# Substitutions in a minibinder against a flowering-plant chitinase

Target, a chitinase from Mesangiospermae: MTVQPPKPSSHAVITGQWEPSTTDRAAGRVPGFGVITNIVNGGIECGHGHDNCVADRIGFYKRYCNIFGIGYGGNLDCYKQSPFA

Starting binder, the first incumbent: SPFFNEGGFPFHLAIFLYPSKGAEHLFFYSSKGELLFTLLIKNGKVFASFDGKSVKLSSKNPDFDFDIKPKSKEKRKYFKSFKKMAKKLLKAVQ

Structure prediction before any mutation:
């Protein structure tokens, strides 16, 4: 029986402690702001292509990054990430 | 790191949106992953929190209430940087 990988905490992703499993990588779940959205509300917002709420989250994220003078990093959306179980 | 500590930014930053409440929460973590500080933006107001205490930020008191200072040596190390970021945010939301 194959056990689905556990949903990581947002803390683990942000601090670089989360190592995606083989199942996570196959599902498109990789470190970045996009997988944070998947953790928070992926069942509704992720994995069905473009999503206006996902785009709005990215917009706010970029605004705060710009205010603080820092880069965004990669993997910003979850449009093609399978939701966590 | 694929996140925010490059270029001299000393924090890992988490941003959470609560649209139904009109609020945004920013969490500032150390390089070791310890939660150091938070900023809450709600209805155009900015609140800073650490050590279980919260203070509303004002341009009239840019160093916050002097009765609030971080207890731990680790938080004190980053406190000046946090205050700088909090001032930037306060100016941007006013």
């Amino acid at each position: 029986m194959t056990v689905q990988p556990p949903k990581p905490s947002s803390h683990a992703v942000i601090t670089g402690q989360w190592e995606p499993s083989t199942t996570d990588r196959a599902a498109g779940r990789v470190p970045g702001f996009g997988v944070i959205t998947n953790i928070v509300n992926g069942g509704i917002e992720c994995g069905h292509g473009h999503d206006n709420c996902v785009a709005d989250r990215i917009g706010f994220y970029k605004r705060y990054c710009n205010i603080f003078g820092i880069g965004y990093g990669g993997n910003l959306d979850c449009y093609k990430q399978s939701p966590f179980a | 790191s694929p996140f925010f500590n490059e270029g001299g930014f000393p924090f890992h930053l988490a941003i959470f949106l609560y649209p139904s409440k009109g609020a945004e929460h920013l969490f500032f973590y150390s390089s070791k992953g310890e939660l150091l500080f938070t900023l809450l933006i709600k209805n155009g107001k900015v609140f800073a929190s650490f050590d279980g205490k919260s203070v509303k930020l004002s341009s009239k008191n840019p160093d916050f209430d002097f009765d609030i200072k971080p207890k731990s040596k680790e938080k004190r190390k980053y406190f000046k940087s946090f205050k700088k970021m909090a001032k930037k945010l306060l100016k941007a939301v006013q």

Nothing here is measured in an assay; every structure and every effect on binding is a model's prediction.

## 1. Position 12

The binder's His12 hydrogen-bonds to the backbone of target Ile14 and rests against target Thr15. Does tyrosine in place of His12 make a better or a worse predicted binder?

Result: A worse one, so the incumbent stays. Tyrosine touches both target residues, but its hydrogen bond goes to the backbone of Thr15. The smaller histidine probably suits the geometry of this backbone better.

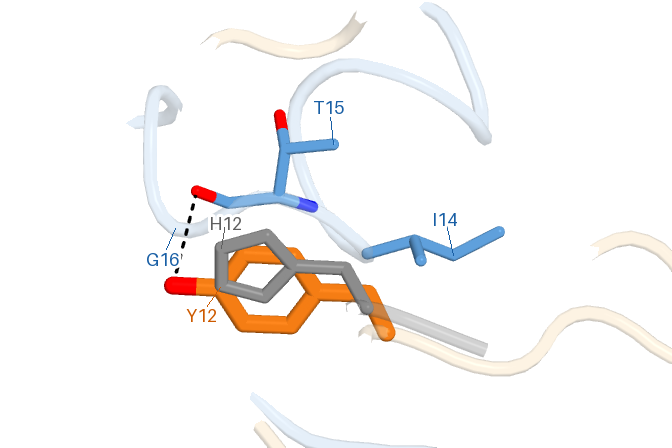
Tyrosine (orange) in place of binder His12 (gray), with target Ile14, Thr15 and Gly16 in blue. In every panel, a dashed line is a polar contact in that particular model; the description keeps to bonds found in a majority of the models.

## 2. Positions 16 and 26

Binder Phe16 touches target Ser10 and Val40, while binder Leu26 lies against target Tyr64 and Phe68. If a mutant with methionine in place of Phe16 and asparagine in place of Leu26 were built, would it outbind the incumbent?

Result: Probably not; it is predicted to fall far short and is discarded. It cannot be placed reliably on the target, so its contacts are unknown. Polar asparagine may be a poor partner for two aromatic rings, though either substitution could be responsible.

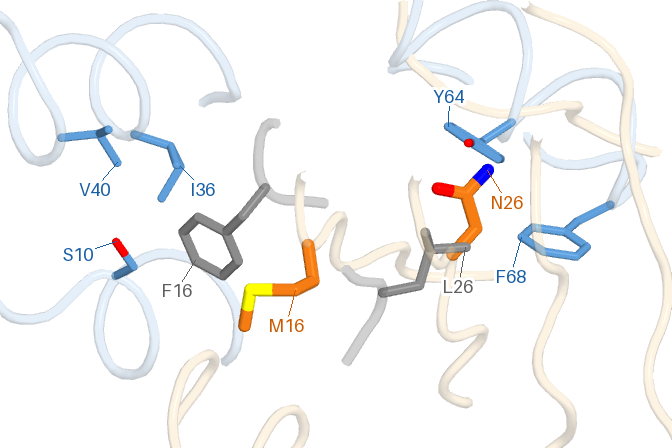
Methionine and asparagine in place of binder Phe16 and Leu26, laid onto the earlier pose beside target Ser10, Ile36, Val40, Tyr64 and Phe68.

## 3. Positions 13 and 88

Binder Leu13 sits against target Phe68, and binder Lys88 grazes target Ile67 and Phe68. True or false: with tyrosine in place of each, the mutant is predicted to bind less tightly than the incumbent?

Result: True, and by a wide margin, so neither is kept. No dependable binding arrangement emerges. Two bulky rings may crowd target Phe68, but their effects cannot be separated.

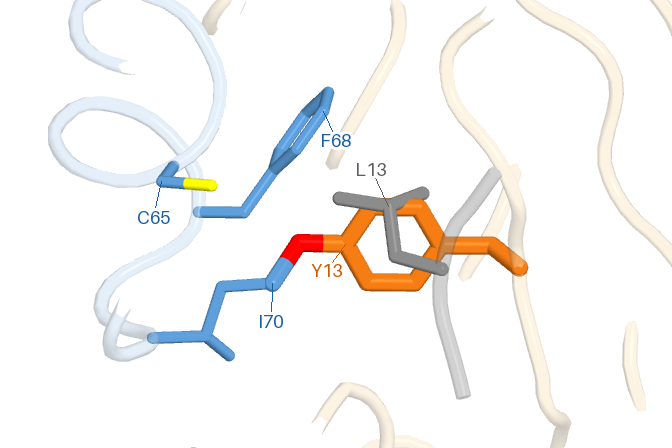
Tyrosine in place of binder Leu13, near target Cys65, Phe68 and Ile70.

## 4. Positions 41 and 88

Ile41, on the binder's fourth strand, touches target Tyr64; Lys88, on its helix, brushes target Ile67 and Phe68. Do valine in place of Ile41 and arginine in place of Lys88 reduce affinity?

Result: No, they raise predicted affinity, and this mutant becomes the incumbent. Valine only just reaches Tyr64, while arginine hydrogen-bonds to the backbone of Phe68. That bond at the end of a target helix could help, although neither substitution is tested alone.

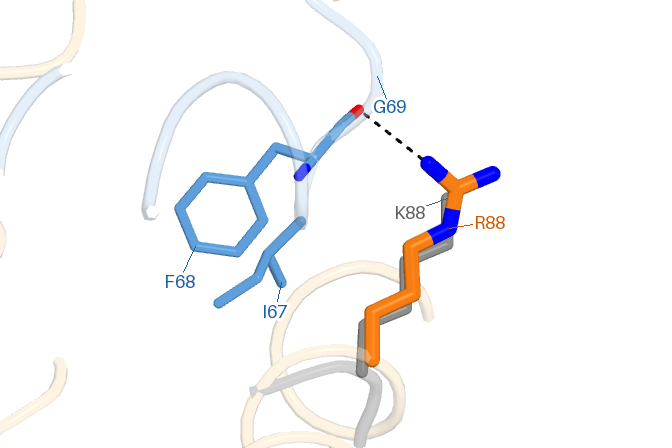
Arginine in place of binder Lys88, near target Ile67, Phe68 and Gly69.

## 5. Positions 9 and 33

Binder Phe9 leans on target Ile70, and the backbone of binder Gly33, in a loop, hydrogen-bonds to target His11. In which direction do aspartate in place of Phe9 and asparagine in place of Gly33 shift affinity?

Result: Downward; predicted affinity drops, and the incumbent holds. Aspartate makes no lasting contact. Asparagine keeps the backbone bond and touches target His11 and Thr15. The cost may come from a charge near a nonpolar patch or from losing glycine's flexibility in the loop.

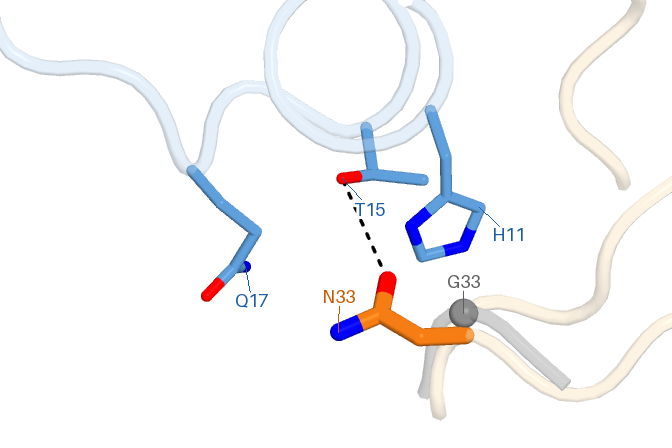
Asparagine in place of binder Gly33, near target His11, Thr15 and Gln17.

## 6. Position 39

Leu39, on the binder's fourth strand, has no persistent contact with the target. Is the binder better or worse with phenylalanine in place of Leu39?

Result: Better, by prediction, and the substitution is carried forward. Phenylalanine makes no lasting target contact either. Elsewhere, binder Tyr29 reaches target Ile14, and binder Phe9 leaves target Ile70. The contacts offer no clear explanation; the larger ring may improve the binder's internal packing.

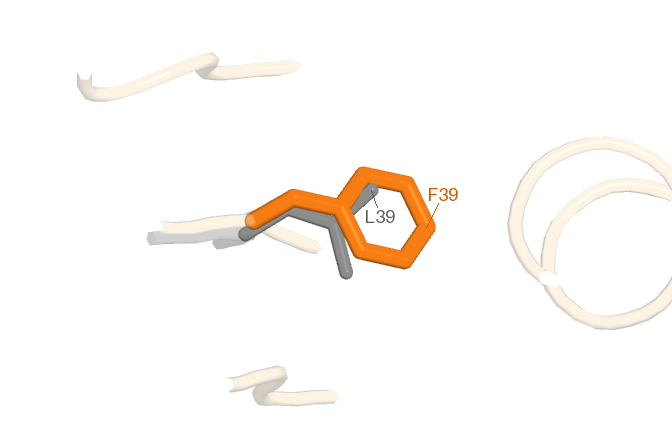
Phenylalanine in place of binder Leu39, with no target residue close enough to draw.

## 7. Position 17

Leu17, on the binder's second strand, nestles against target Arg57 and Phe60. Assuming a mutant with tryptophan in place of Leu17 were made, would it beat the incumbent?

Result: Probably not; its predicted binding is far weaker, and leucine stays. Tryptophan keeps Phe60 and reaches target Phe33 and Tyr61, but loses Arg57. Despite its aromatic lining, this site seems to suit leucine's shape better than a broad, rigid ring.

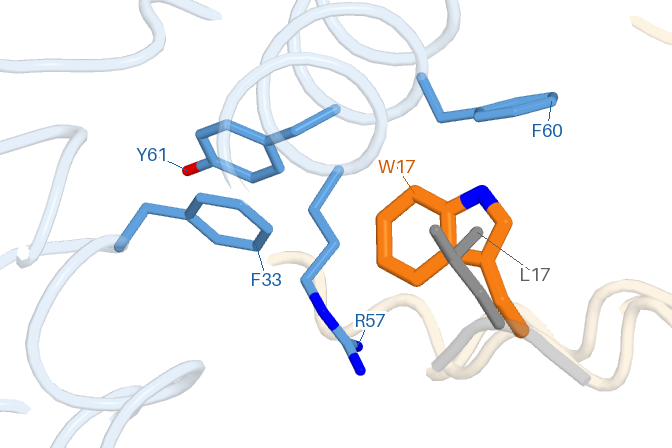
Tryptophan in place of binder Leu17, among target Phe33, Arg57, Phe60 and Tyr61.

## 8. Positions 10 and 14

On the binder's second strand, Pro10 makes no lasting target contact and Ala14 touches target Ile14. True or false: serine in place of Pro10 with glycine in place of Ala14 loosens binding?

Result: False; the mutant is predicted to bind more tightly and becomes the incumbent. Serine stays out of the interface, and glycine only skims Ile14. The binder shifts, bringing its Ser1 against target Ile14 and its Pro2 against target Tyr61 and Ile70, while its Arg88 loses some packing. Removing a methyl group or freeing the backbone from proline may allow this new seating.

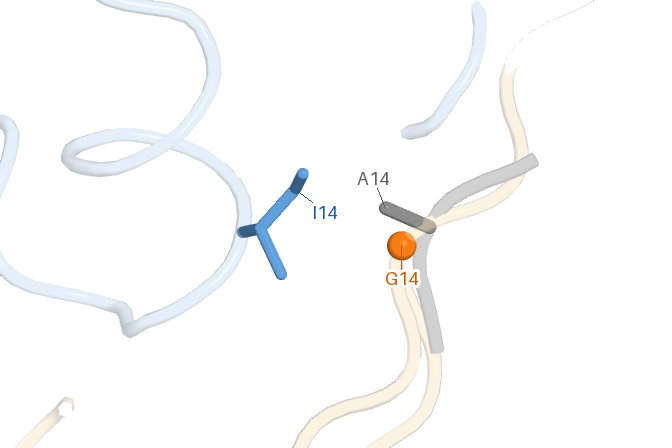
Glycine in place of binder Ala14, beside target Ile14.

## 9. Position 29

Tyr29, on the binder's third strand, covers target His11, Ile14 and Thr15. Does phenylalanine in place of Tyr29 reduce affinity?

Result: No, predicted affinity is about unchanged, and the incumbent is retained. Phenylalanine touches the same residues, suggesting that the ring does the work and the hydroxyl adds little.

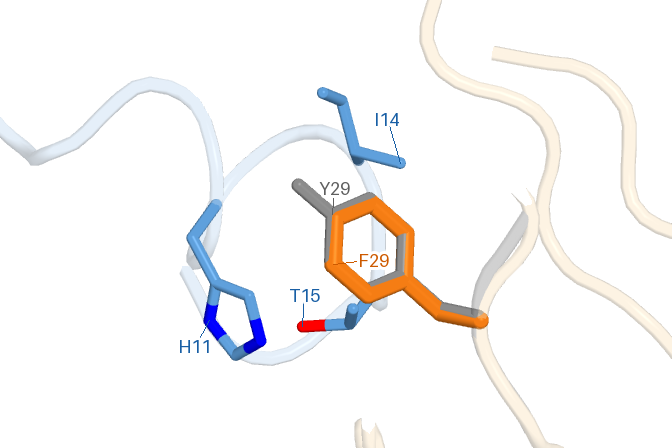
Phenylalanine in place of binder Tyr29, near target His11, Ile14 and Thr15.

## 10. Position 17

Binder Leu17 still meets target Arg57 and Phe60. Which way does proline in place of Leu17 move affinity?

Result: Downward; affinity is expected to drop, so proline is set aside. It keeps both contacts, adds target Phe33 and forms a backbone hydrogen bond to Arg57, none of which explains the loss. Proline may strain the strand or fill the site less well than leucine.

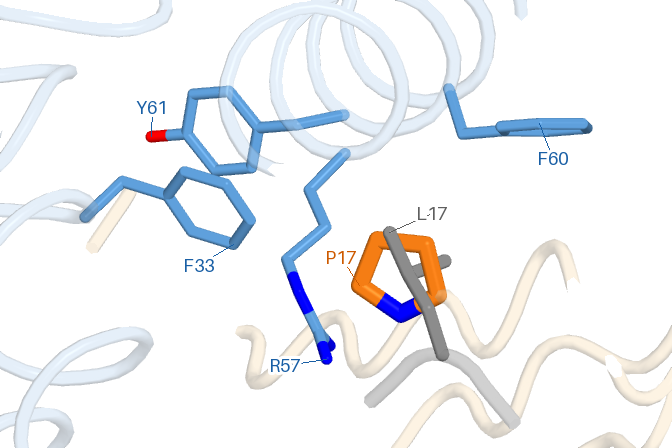
Proline in place of binder Leu17, among target Phe33, Arg57, Phe60 and Tyr61.

## 11. Positions 17 and 24

Binder Leu17 touches target Arg57 and Phe60. Binder Glu24 lies along target Phe60 and Tyr64, hydrogen-bonding to the latter. Do tyrosine in place of Leu17 and arginine in place of Glu24 give a better or a worse binder?

Result: A worse predicted binder, which is not kept. Arginine preserves glutamate's contacts, including the hydrogen bond, whereas tyrosine touches only Phe60. A poorly fitting ring would echo the tryptophan mutant, but the charge reversal may also matter.

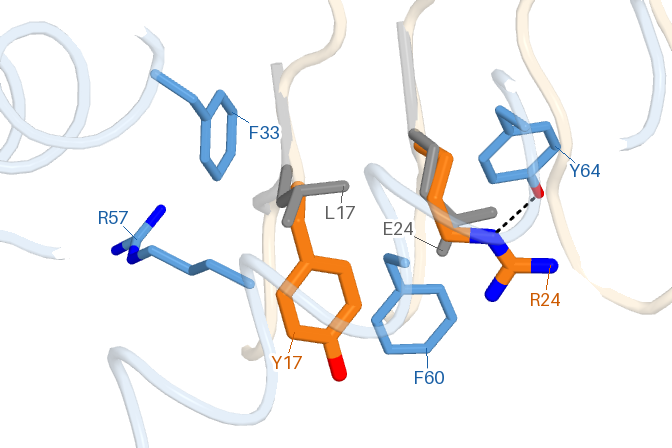
Tyrosine and arginine in place of binder Leu17 and Glu24, near target Phe33, Arg57, Phe60 and Tyr64.

## 12. Positions 4 and 15

Binder Phe4 touches target Ile70, and binder Ile15 presses against target Tyr61 and Tyr64. Would a mutant built with valine in place of Phe4 and lysine in place of Ile15 outbind the incumbent?

Result: Probably not; it falls short in the prediction and is dropped. Valine loses Ile70. Lysine leaves both tyrosines, touching target Phe60 and making a backbone hydrogen bond to target Arg57. The binder shifts, and its Ser1 and Pro2 lose their former partners. A charge may be unwelcome against the tyrosines, though valine could share the blame.

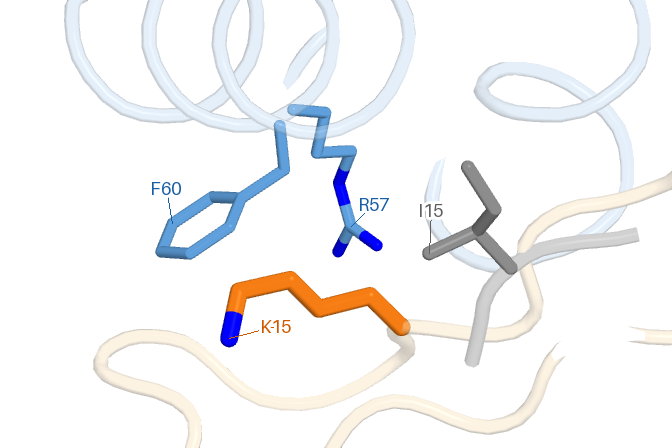
Lysine in place of binder Ile15, near target Arg57 and Phe60, with the old binder laid onto the new pose.

## 13. Position 88

Binder Arg88 hydrogen-bonds to the backbone of target Phe68. True or false: glutamine in place of Arg88 weakens binding?

Result: False; modelled binding is roughly equal, and arginine stays. Glutamine rests against Phe68 without the hydrogen bond, so that bond appears replaceable in this incumbent.

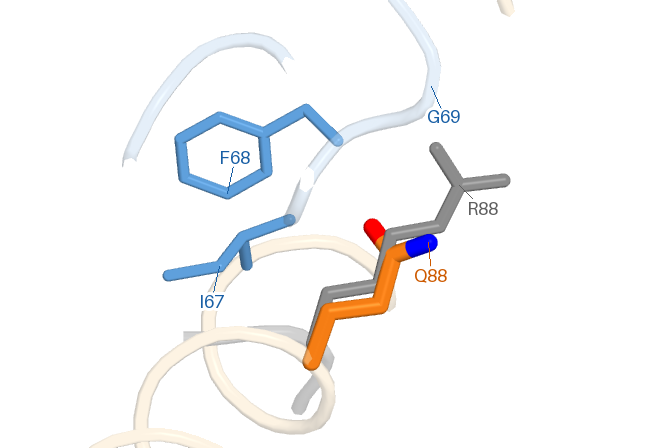
Glutamine in place of binder Arg88, near target Ile67, Phe68 and Gly69.

## 14. Positions 29 and 41

Binder Tyr29 covers target His11, Ile14 and Thr15, and binder Val41 now sits against target Tyr64. Do phenylalanine in place of Tyr29 and isoleucine in place of Val41 lower affinity?

Result: No, computed affinity stays about level, and the incumbent remains. Both positions keep their partners. Since phenylalanine alone makes little difference, position 41 seems to accept either branched side chain.

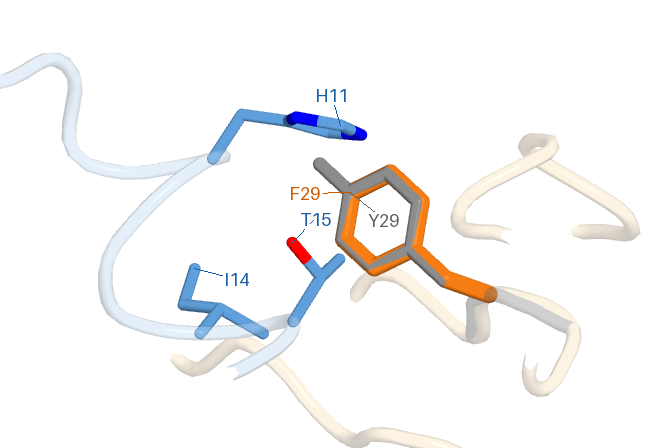
Phenylalanine in place of binder Tyr29, beside target His11, Ile14 and Thr15.

## 15. Positions 4 and 14

Binder Phe4 meets target Ile70, while binder Gly14 hardly reaches target Ile14. In which direction do methionine in place of Phe4 and leucine in place of Gly14 push affinity?

Result: Downward; predicted affinity falls, and neither is adopted. Methionine keeps Ile70, and leucine touches target Ser10, Ile14 and Ile36. However, binder Ser1 and Phe16 lose target Ile14, and binder Pro2 loses target Ile70. Leucine's bulk may displace its neighbours, although its effect is not isolated.

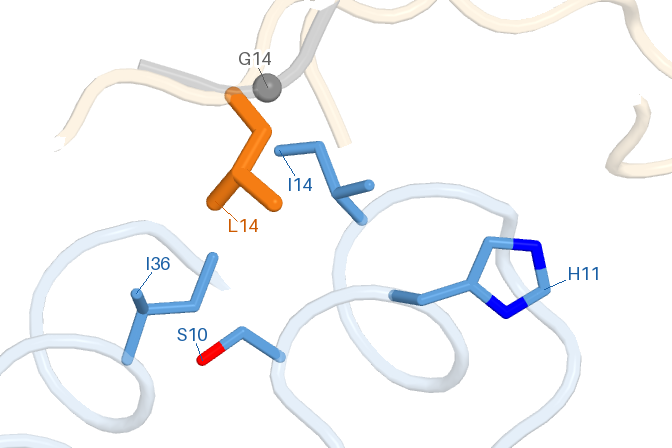
Leucine in place of binder Gly14, near target Ser10, His11, Ile14 and Ile36.

## 16. Position 4

Phe4, on the binder's first strand, rests on target Ile70. Does alanine in place of Phe4 make the binder better or worse?

Result: Neither; predicted binding is comparable, and the incumbent stands. Alanine still touches Ile70, although binder Pro2 no longer does. The ring seems dispensable, which hints that Lys15 and Leu14 are the costlier substitutions in the earlier pairs involving this binder position.

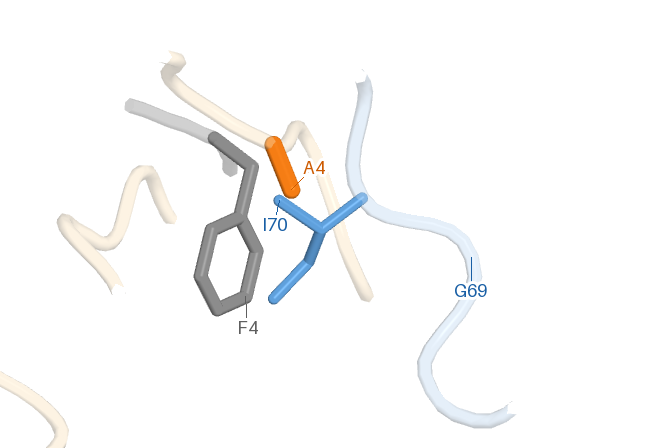
Alanine in place of binder Phe4, near target Gly69 and Ile70.

## 17. Positions 1 and 14

The binder's terminal Ser1 touches target Ile14, which binder Gly14 only grazes. With proline in place of Ser1 and alanine in place of Gly14, would the mutant beat the incumbent?

Result: Probably not; it is predicted to bind far less tightly and is rejected. Proline meets target Gly16 instead, and alanine contacts Ile14. Binder Pro2 loses target Tyr61 and Ile70, and binder Phe16 loses target Ile14. Either the stiffer terminus or the restored methyl group may undo the seating gained in mutant 8.

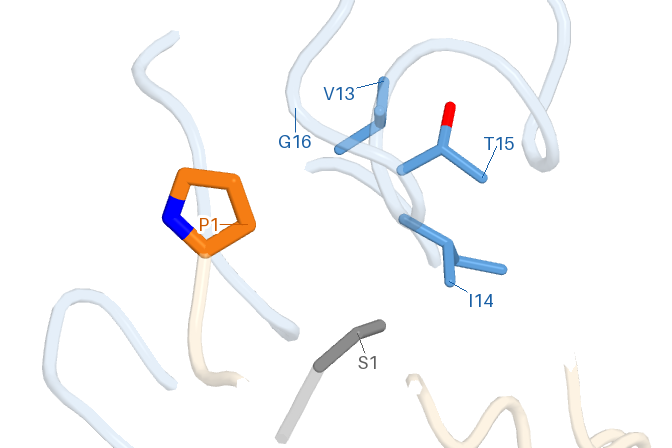
Proline in place of binder Ser1, near target Val13, Ile14, Thr15 and Gly16, with the old binder laid onto the new pose.

## What this target wants

The best design is mutant 8, predicted to bind far better than the start. It carries the new residues Ser10, Gly14, Phe39, Val41 and Arg88, and its interface is modelled with confidence.

Final binder: SPFFNEGGFSFHLGIFLYPSKGAEHLFFYSSKGELLFTFLVKNGKVFASFDGKSVKLSSKNPDFDFDIKPKSKEKRKYFKSFKKMAKRLLKAVQ

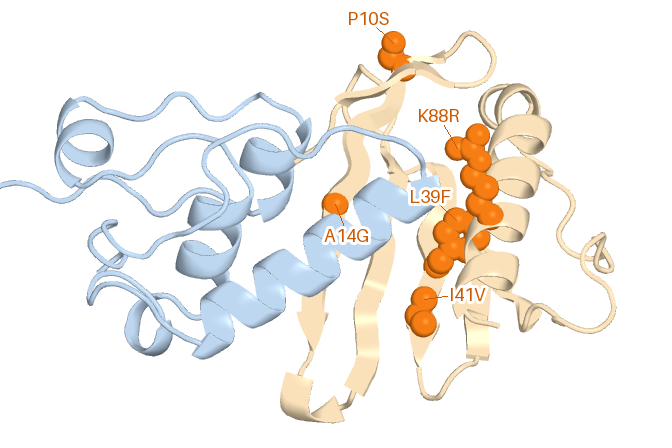
The final complex, with the target pale blue, the binder pale orange and side chains that differ from the start as orange spheres.

The predictions favor a largely nonpolar face against the target helix bearing Phe60, Tyr61, Tyr64, Ile67 and Phe68. Binder Leu13, Ile15, Leu17, Leu26, Phe28, Val41, Met85, Leu89 and Ala92 supply it, with Glu24 adding a hydrogen bond. Along the target stretch from Ser10 to Thr15, they favor binder His12 with its bond to the target backbone and a ring at position 29, alongside binder Phe16 and Gly33. They also favor binder Phe39, away from the interface, and the pairing of Ser10 with Gly14.

Binder positions 4, 29, 41 and 88 tolerate some variation. The predictions disfavor tyrosine at binder position 12 and tryptophan or proline at 17. On the weaker evidence of paired substitutions, they also disfavor polar or charged residues at 15 and 26, tyrosine at 13 or 17, and anything larger than glycine at 14, even when it adds contacts.